The binder covers a surface near the C-terminus of a DUF5615 family PIN-like protein from Hyphomicrobiales, where a helix runs beside a β-strand. Helices offer mainly side chains to pack against, while a strand edge also offers backbone hydrogen bonds. Every structure and binding outcome here is a prediction, with no experiment behind it.

Target sequence, possibly one domain of the protein: MRVLVDAQLPPRLAHRLKELGHDATHVFEPGLATAKDDVIWEQALVRRAALITKDRDFVTLRVAKQSGPQIIWLRLGNCDTNSLIDRITGSLDLVIAAVDRGEGVIEVIPQ

Starting nanobody: EVQLVESGGGLVQAGGSLRLSCVASGITIYYHTMAWYRQPPGNERDWVATINRYIITSADSVKGRFTVSRDNAKNTLYLQMNSLEPEDTATYYCWDENTKIWGQGTLVTVSS

A model of the two together, with the target as the first chain:
Amino acid sequence: MRVLVDAQLPPRLAHRLKELGHDATHVFEPGLATAKDDVIWEQALVRRAALITKDRDFVTLRVAKQSGPQIIWLRLGNCDTNSLIDRITGSLDLVIAAVDRGEGVIEVIPQ
Amino acid sequence: EVQLVESGGGLVQAGGSLRLSCVASGITIYYHTMAWYRQPPGNERDWVATINRYIITSADSVKGRFTVSRDNAKNTLYLQMNSLEPEDTATYYCWDENTKIWGQGTLVTVSS
């Protein structure tokens, strides 16, 4: 799975996904940590990557356009980095299956 | 024996809202991959939304308008449908992917 990890999320998430064999890039790596949402959106499209984000605004935009990058929307609330990573890695097989089906928005929900 | 029983369908004006329920017995829905499907008159059954203990996904045509949820204490799956359009007219089915069991369906009719 190819993913772009948004600035609000820890770089450790991208590192963990790379360890699991995925093509994961945190926006910090190409120097986009302060880039506006439209730049991040375009980068996800150019890379053919799903965008992992906590930001509802990307979901709203995807729905309005009926097109754009696939969004993995993390609705996990406030949690520490270890808990966030554990939740995402625990859901990963289901997320990958949804991405492979071409689903536009995948919501990762709390327990 | 696994049973899924849908309710909440009916006639509604375009722009209106409905909430569908699916009460499950014989399974604990929290541990299953549950879904809503719909079958428009004279057409094939189309996927609407999926929920399990980790993720929610839904079809692009309903995203932002339809919300799947569950009440684990009541063992009940919900579909909240807002901003309904005439093309949302269909029989809506509850589906348990783990047991491959369908509910009986509940009819939703959206008039213009």

Numbering is sequential along each chain, not an antibody scheme. Each round alters the template, meaning the best design so far. Substituted residues belong to the binder's CDR2, and the partners they touch belong to the target.

## Round 1: S58F

Ser58 only grazes Val105 on the target strand. What is the expected effect of S58F?

Result: It is expected to diminish binding. No reliable pose emerges, perhaps because a phenyl ring finds no room in this arrangement.

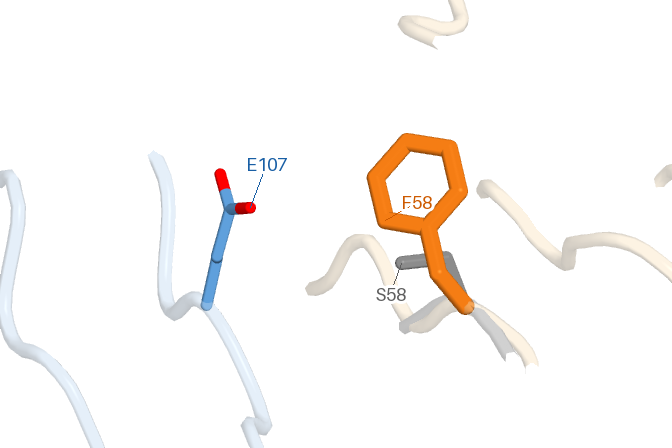
S58F beside target Glu107, with the old side chain gray, the new one orange and target residues blue. Throughout, dashed lines are the polar contacts of just the one model drawn; a bond that most other predictions lack is treated as absent in the text.

## Round 2: N52W and I56E

Asn52 brushes Leu94 and Ile109. Ile56 pairs with Glu107 through backbone hydrogen bonding and packs against Glu107 and Ile109. Is there any penalty from N52W with I56E?

Result: Yes, a penalty is predicted, and the pose becomes uncertain. Tryptophan may crowd the site, or glutamate may repel Glu107; we cannot separate the two.

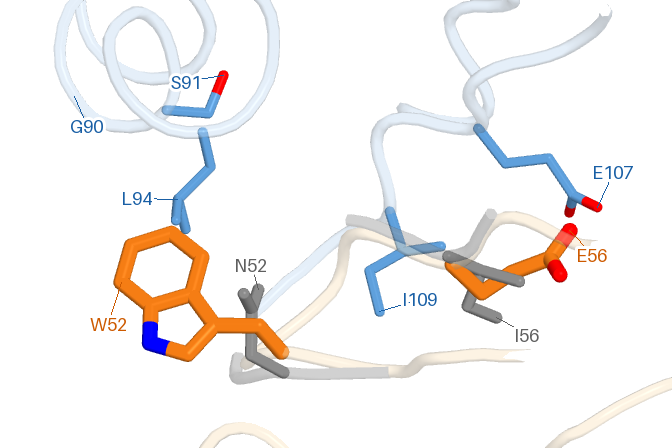
N52W and I56E with target Leu94, Glu107 and Ile109.

## Round 3: Y54L

Tyr54 lies against Arg87, Gly90, Ser91 and Leu94 on the helix, and its backbone pairs with Ile109. Would Y54L disrupt binding?

Result: Yes, predicted binding suffers, with no dependable pose. This arrangement may rely on the broad aromatic ring to cover the helix.

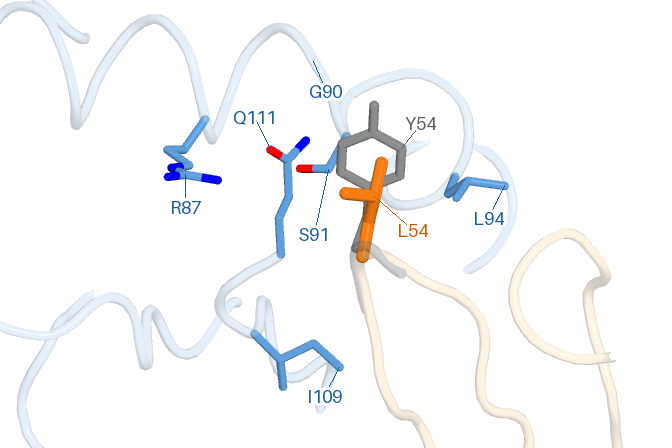
Y54L with target Arg87, Gly90, Ser91 and Leu94.

## Round 4: T57V

Thr57 hydrogen-bonds to Glu103 and packs against it and Ile106. Is binding worse or better with T57V?

Result: Much better, by prediction. Valine keeps the Ile106 contact and gives up Glu103. It has threonine's shape with a methyl replacing the hydroxyl, so this spot probably values a nonpolar surface above that hydrogen bond. T57V enters the template.

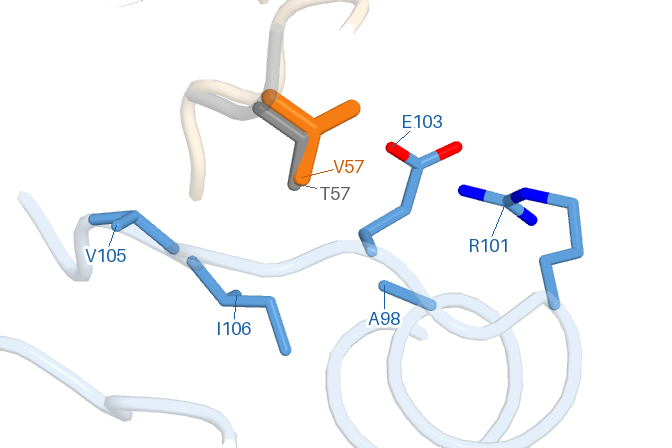
T57V with target Glu103 and Ile106.

## Round 5: Y54L and I56T

Tyr54 still covers the helix and pairs with Ile109, while Ile56 pairs with Glu107. What should we expect from Y54L together with I56T?

Result: They are expected to enhance binding greatly. The pose shifts, and the strand pairing slides by two residues: Leu54 now pairs with Gln111, and Thr56 with Ile109. Thr56 also hydrogen-bonds to Gln111, while Leu54 packs against Arg87, Gly90 and Ser91. In the binder's framework, Tyr37 gains a hydrogen bond to target Arg101, and Trp47 settles against Ala98 and Arg101.

The new register, or alignment of the strands, probably explains the gain. Leucine alone was unfavorable earlier, but threonine is untested alone, so the credit goes to the pair. Both enter the template.

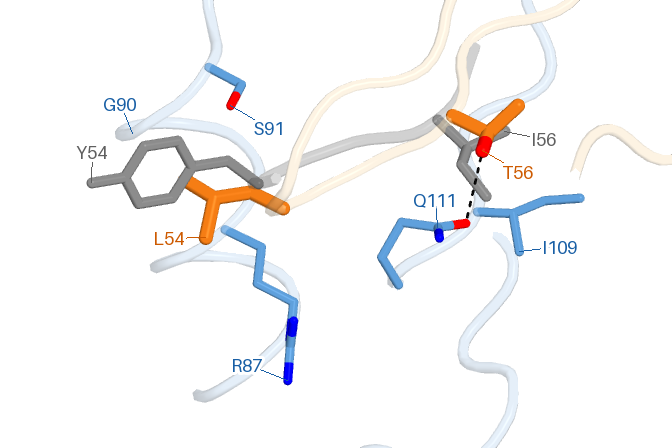
Y54L and I56T with target Arg87, Ser91, Ile109 and Gln111.

## Round 6: V57L

Val57 now rests against Leu94 on the helix. Does V57L carry a penalty?

Result: Yes, a large predicted one. Leucine reaches Leu94, Val95 and Val108, but binder Tyr37 loses its bond to Arg101 and binder Ile55 loses Leu94. The larger side chain may prop the surfaces apart.

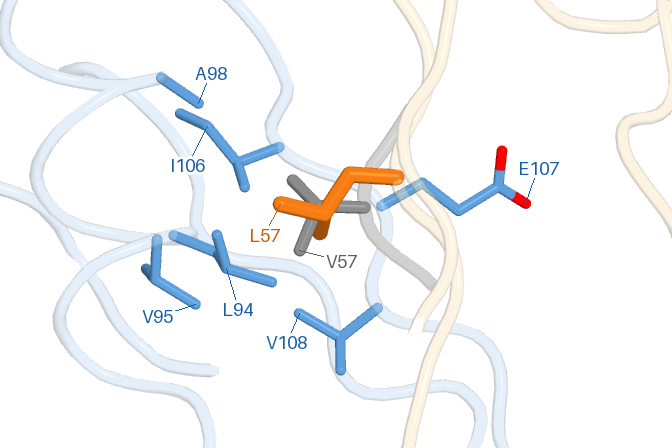
V57L with target Leu94, Val95 and Val108.

## Round 7: T56H

Thr56 pairs with Ile109 and hydrogen-bonds to Gln111. Would T56H disrupt binding?

Result: Yes, severely, in the prediction, and no credible pose remains. An imidazole ring probably cannot reproduce threonine's compact hydrogen-bonding geometry.

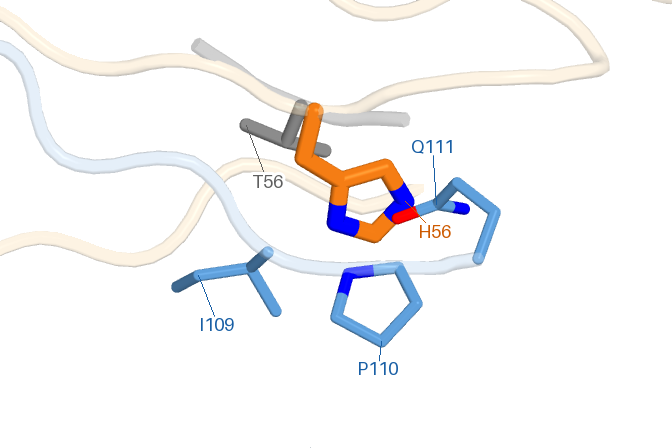
T56H with target Ile109, Pro110 and Gln111.

## Round 8: I55L and T56D

Ile55 nestles among Arg87, Ile88, Ser91, Leu94 and Val108, and Thr56 bonds to Ile109 and Gln111. Is binding worse or better with I55L and T56D?

Result: Predicted to be far worse, without a trustworthy pose. Both substitutions remove β-branching, the fork next to the backbone that favors strands, and aspartate adds a charge. Either could be responsible.

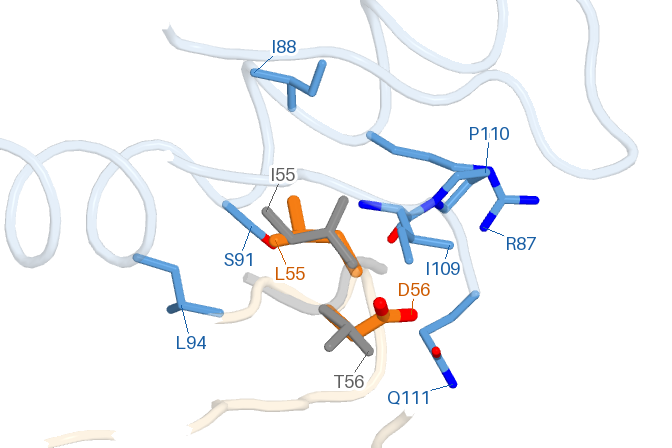
I55L and T56D with target Ile88, Leu94, Ile109 and Gln111.

## Round 9: I55V

Ile55 bridges the target's helix and Val108 on its strand. What is the expected effect of I55V?

Result: It is expected to diminish binding sharply. Valine retains only Ser91 and Val108, and binder Asn52 and Leu54 both lose their hold on Ser91. One carbon shorter, valine seems to underfill the groove.

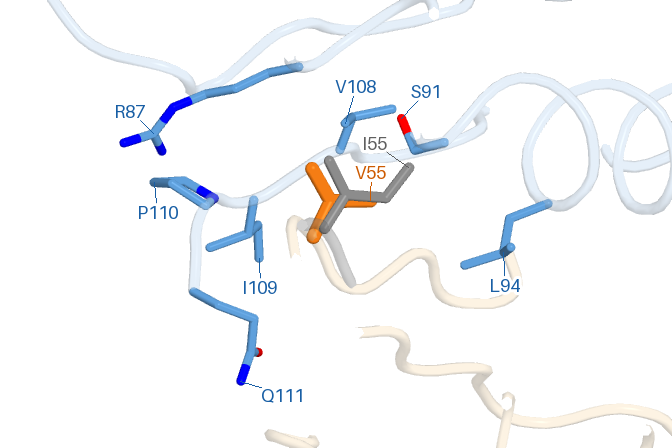
I55V with target Arg87, Ser91, Leu94 and Val108.

## Round 10: T56S

Thr56 holds Ile109 by its backbone and also bonds to Gln111. Any penalty from T56S?

Result: Yes, a heavy one is predicted. Ser56 pairs with Glu107, as in the starting register, and binder Ser58 and Asp60 lose their backbone bonds to Glu107 and Val105. A hydroxyl alone appears insufficient; threonine's branch may keep the strands aligned.

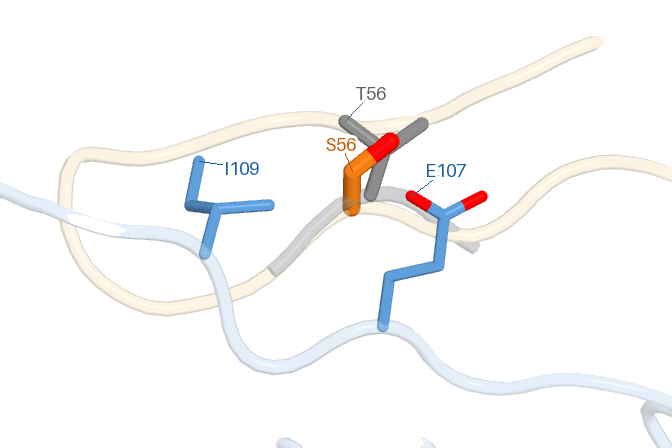
T56S with target Glu107 and Ile109.

## Round 11: L54P and T56N

Leu54 packs on the helix and pairs with Gln111, while Thr56 bonds to Ile109 and Gln111. Would L54P with T56N disrupt binding?

Result: Yes, modelled binding falls steeply, and the pose is unresolved. Proline lacks a backbone NH and asparagine favors strands less than threonine, so either might undo the pairing.

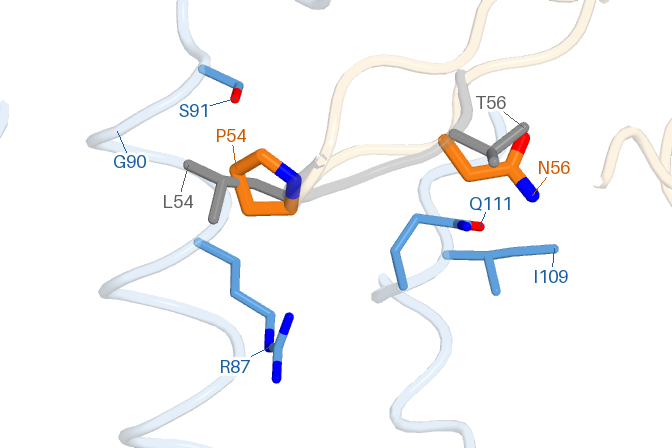
L54P and T56N with target Arg87, Ile109 and Gln111.

## Round 12: I51T

Ile51 packs against Gln111, the last residue of the target sequence. Is binding worse or better with I51T?

Result: Much worse, by prediction. Threonine hydrogen-bonds to Gln111, but binder Leu54 and Ile55 lose packing on Arg87. The new bond apparently cannot replace isoleucine's nonpolar bulk, which may support the loop.

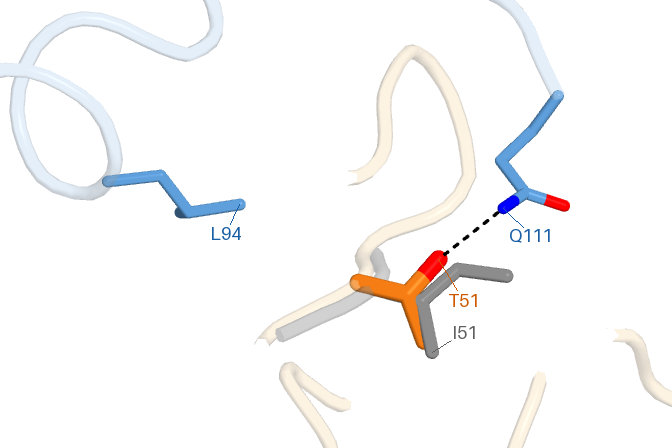
I51T with target Leu94 and Gln111.

## Round 13: V57I

Val57 leans on Leu94. What do we expect from V57I?

Result: It is expected to diminish binding greatly. Isoleucine touches Leu94, Val95, Ile106 and Val108, yet binder Leu54 and Ile55 lose packing on Arg87. With leucine also unfavorable, size looks like the limit: extra contacts here come at the neighbors' expense.

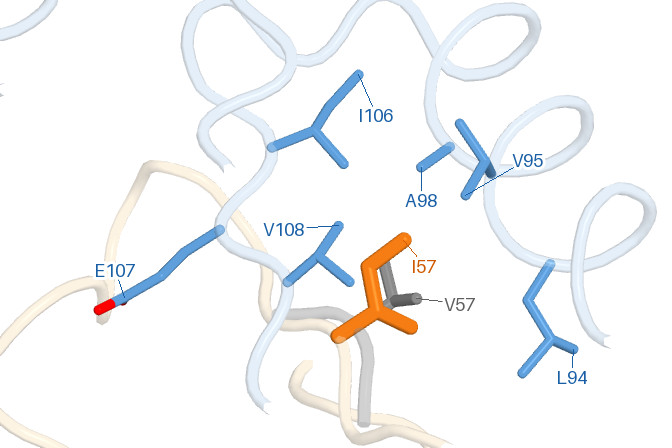
V57I with target Leu94, Val95, Ile106 and Val108.

## Round 14: A59I

Ala59 makes only glancing contact with Glu103 and Val105. Is there a penalty from A59I?

Result: Yes, a large computed penalty. Isoleucine packs against Glu103, while binder Asp60 loses hydrogen bonds to Glu103 and Gly104. The added bulk probably pushes Asp60 away from this target loop.

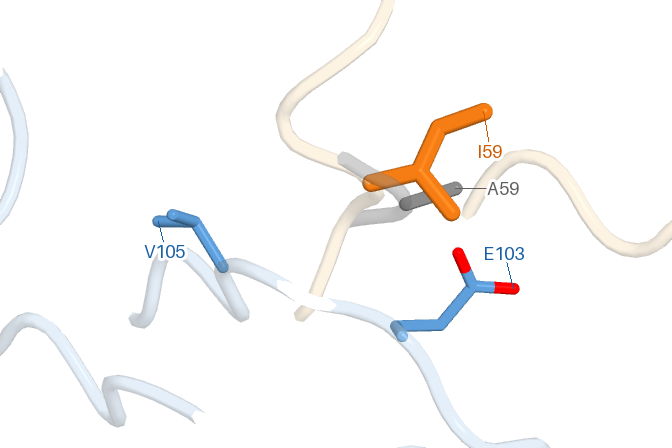
A59I with target Glu103 and Val105.

## Round 15: I55M and S58T

Ile55 fills the groove between helix and strand, and Ser58 pairs with the backbone of Glu107. Would I55M with S58T disrupt binding?

Result: Yes, a major loss is predicted, with no convincing pose. Flexible methionine may fit the groove poorly, but threonine's share cannot be separated out.

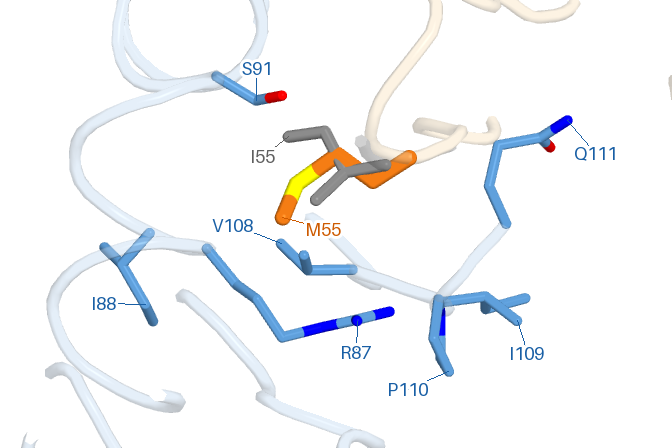
I55M with target Arg87, Ile88, Ser91 and Val108.

## Round 16: R53I

Arg53 has only marginal contact with Arg87 and Gln111. Is binding worse or better with R53I?

Result: Neither; predicted binding is about the same. Isoleucine is just as peripheral, so this side chain seems to contribute little. The template keeps arginine.

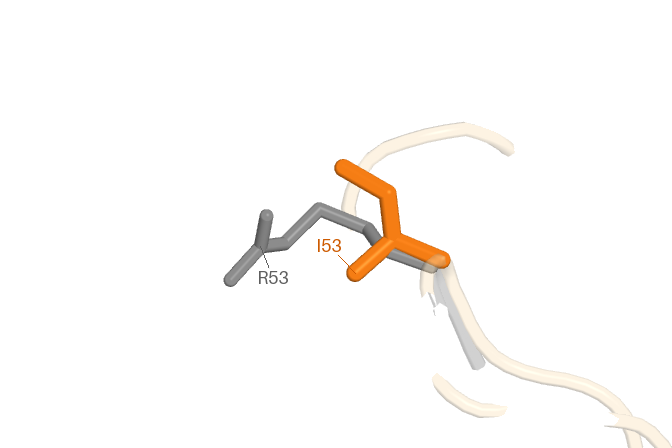
R53I, with no target residue close enough to be drawn.

## Round 17: T56D

Thr56 links the binder to Ile109 and Gln111. What is the expected effect of T56D alone?

Result: It is expected to diminish binding drastically, and no firm pose is found. Charged aspartate, a poor strand former, probably upsets the pairing. It could account for the loss in round 8, leaving I55L unjudged.

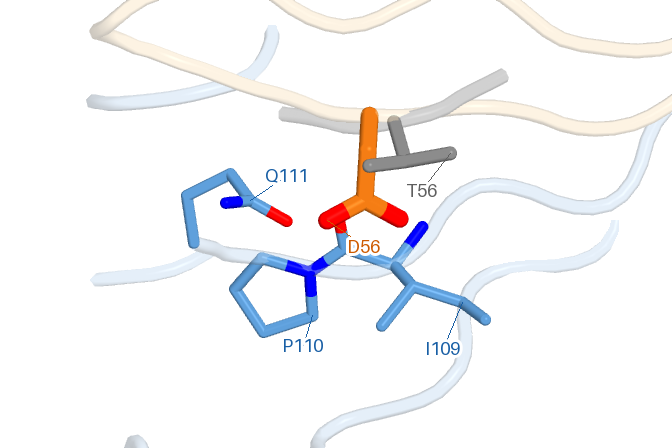
T56D with target Ile109, Pro110 and Gln111.

## Round 18: S58F

Ser58 now pairs with the backbone of Glu107. Any penalty from S58F on this template?

Result: None; the prediction is a bonus. Phe58 keeps the pairing and packs against Glu107 and Ile109, while binder Leu54 gains a backbone hydrogen bond to Arg87. This substitution was unfavorable in round 1, so the shifted register has probably given the ring a surface to lie on. S58F enters the template.

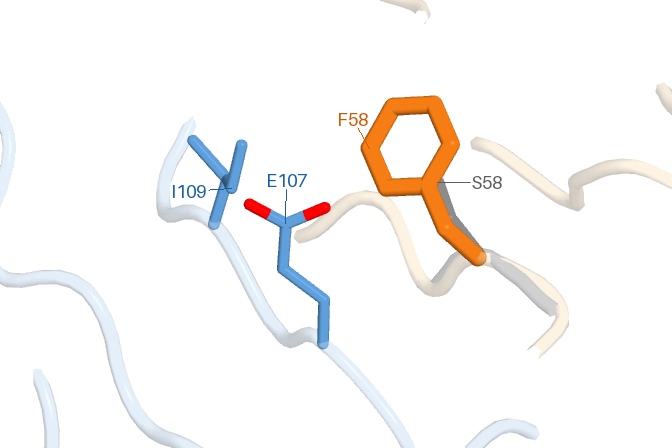
S58F with target Glu107 and Ile109.

## What the target wants

The best design carries Y54L, I56T, T57V and S58F. It has a confidently modelled interface and is predicted to bind far better than the starting nanobody.

Final sequence: EVQLVESGGGLVQAGGSLRLSCVASGITIYYHTMAWYRQPPGNERDWVATINRLITVFADSVKGRFTVSRDNAKNTLYLQMNSLEPEDTATYYCWDENTKIWGQGTLVTVSS

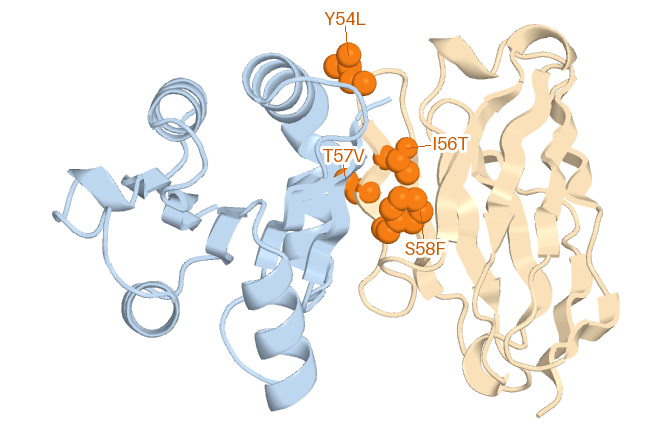
The whole final complex, with the target pale blue, the binder pale orange and side chains that differ from the start as orange spheres.

The predictions favor a CDR2 that extends the target's sheet, with binder positions 54, 56, 58 and 60 pairing with target Gln111, Ile109, Glu107 and Val105. Position 56 prefers threonine, branched and able to hydrogen-bond, accompanied by leucine at 54 against the helix. In this register, an aromatic ring at 58 can cover Glu107 and Ile109.

Between helix and strand, the predictions favor closely sized nonpolar side chains: isoleucine at 55 and valine at 57, both meeting target Leu94 and Val108. Binder position 51 prefers isoleucine to threonine, and a small residue at 59 appears to leave Asp60 free to bond. Binder Tyr37 and Trp47 add contacts around target Arg101, while position 53 tolerates either arginine or isoleucine.

The models argue against shrinking position 55, enlarging 57 or 59, and putting serine, histidine or aspartate at 56. They do not reward a new contact that costs the surrounding packing or strand pairing.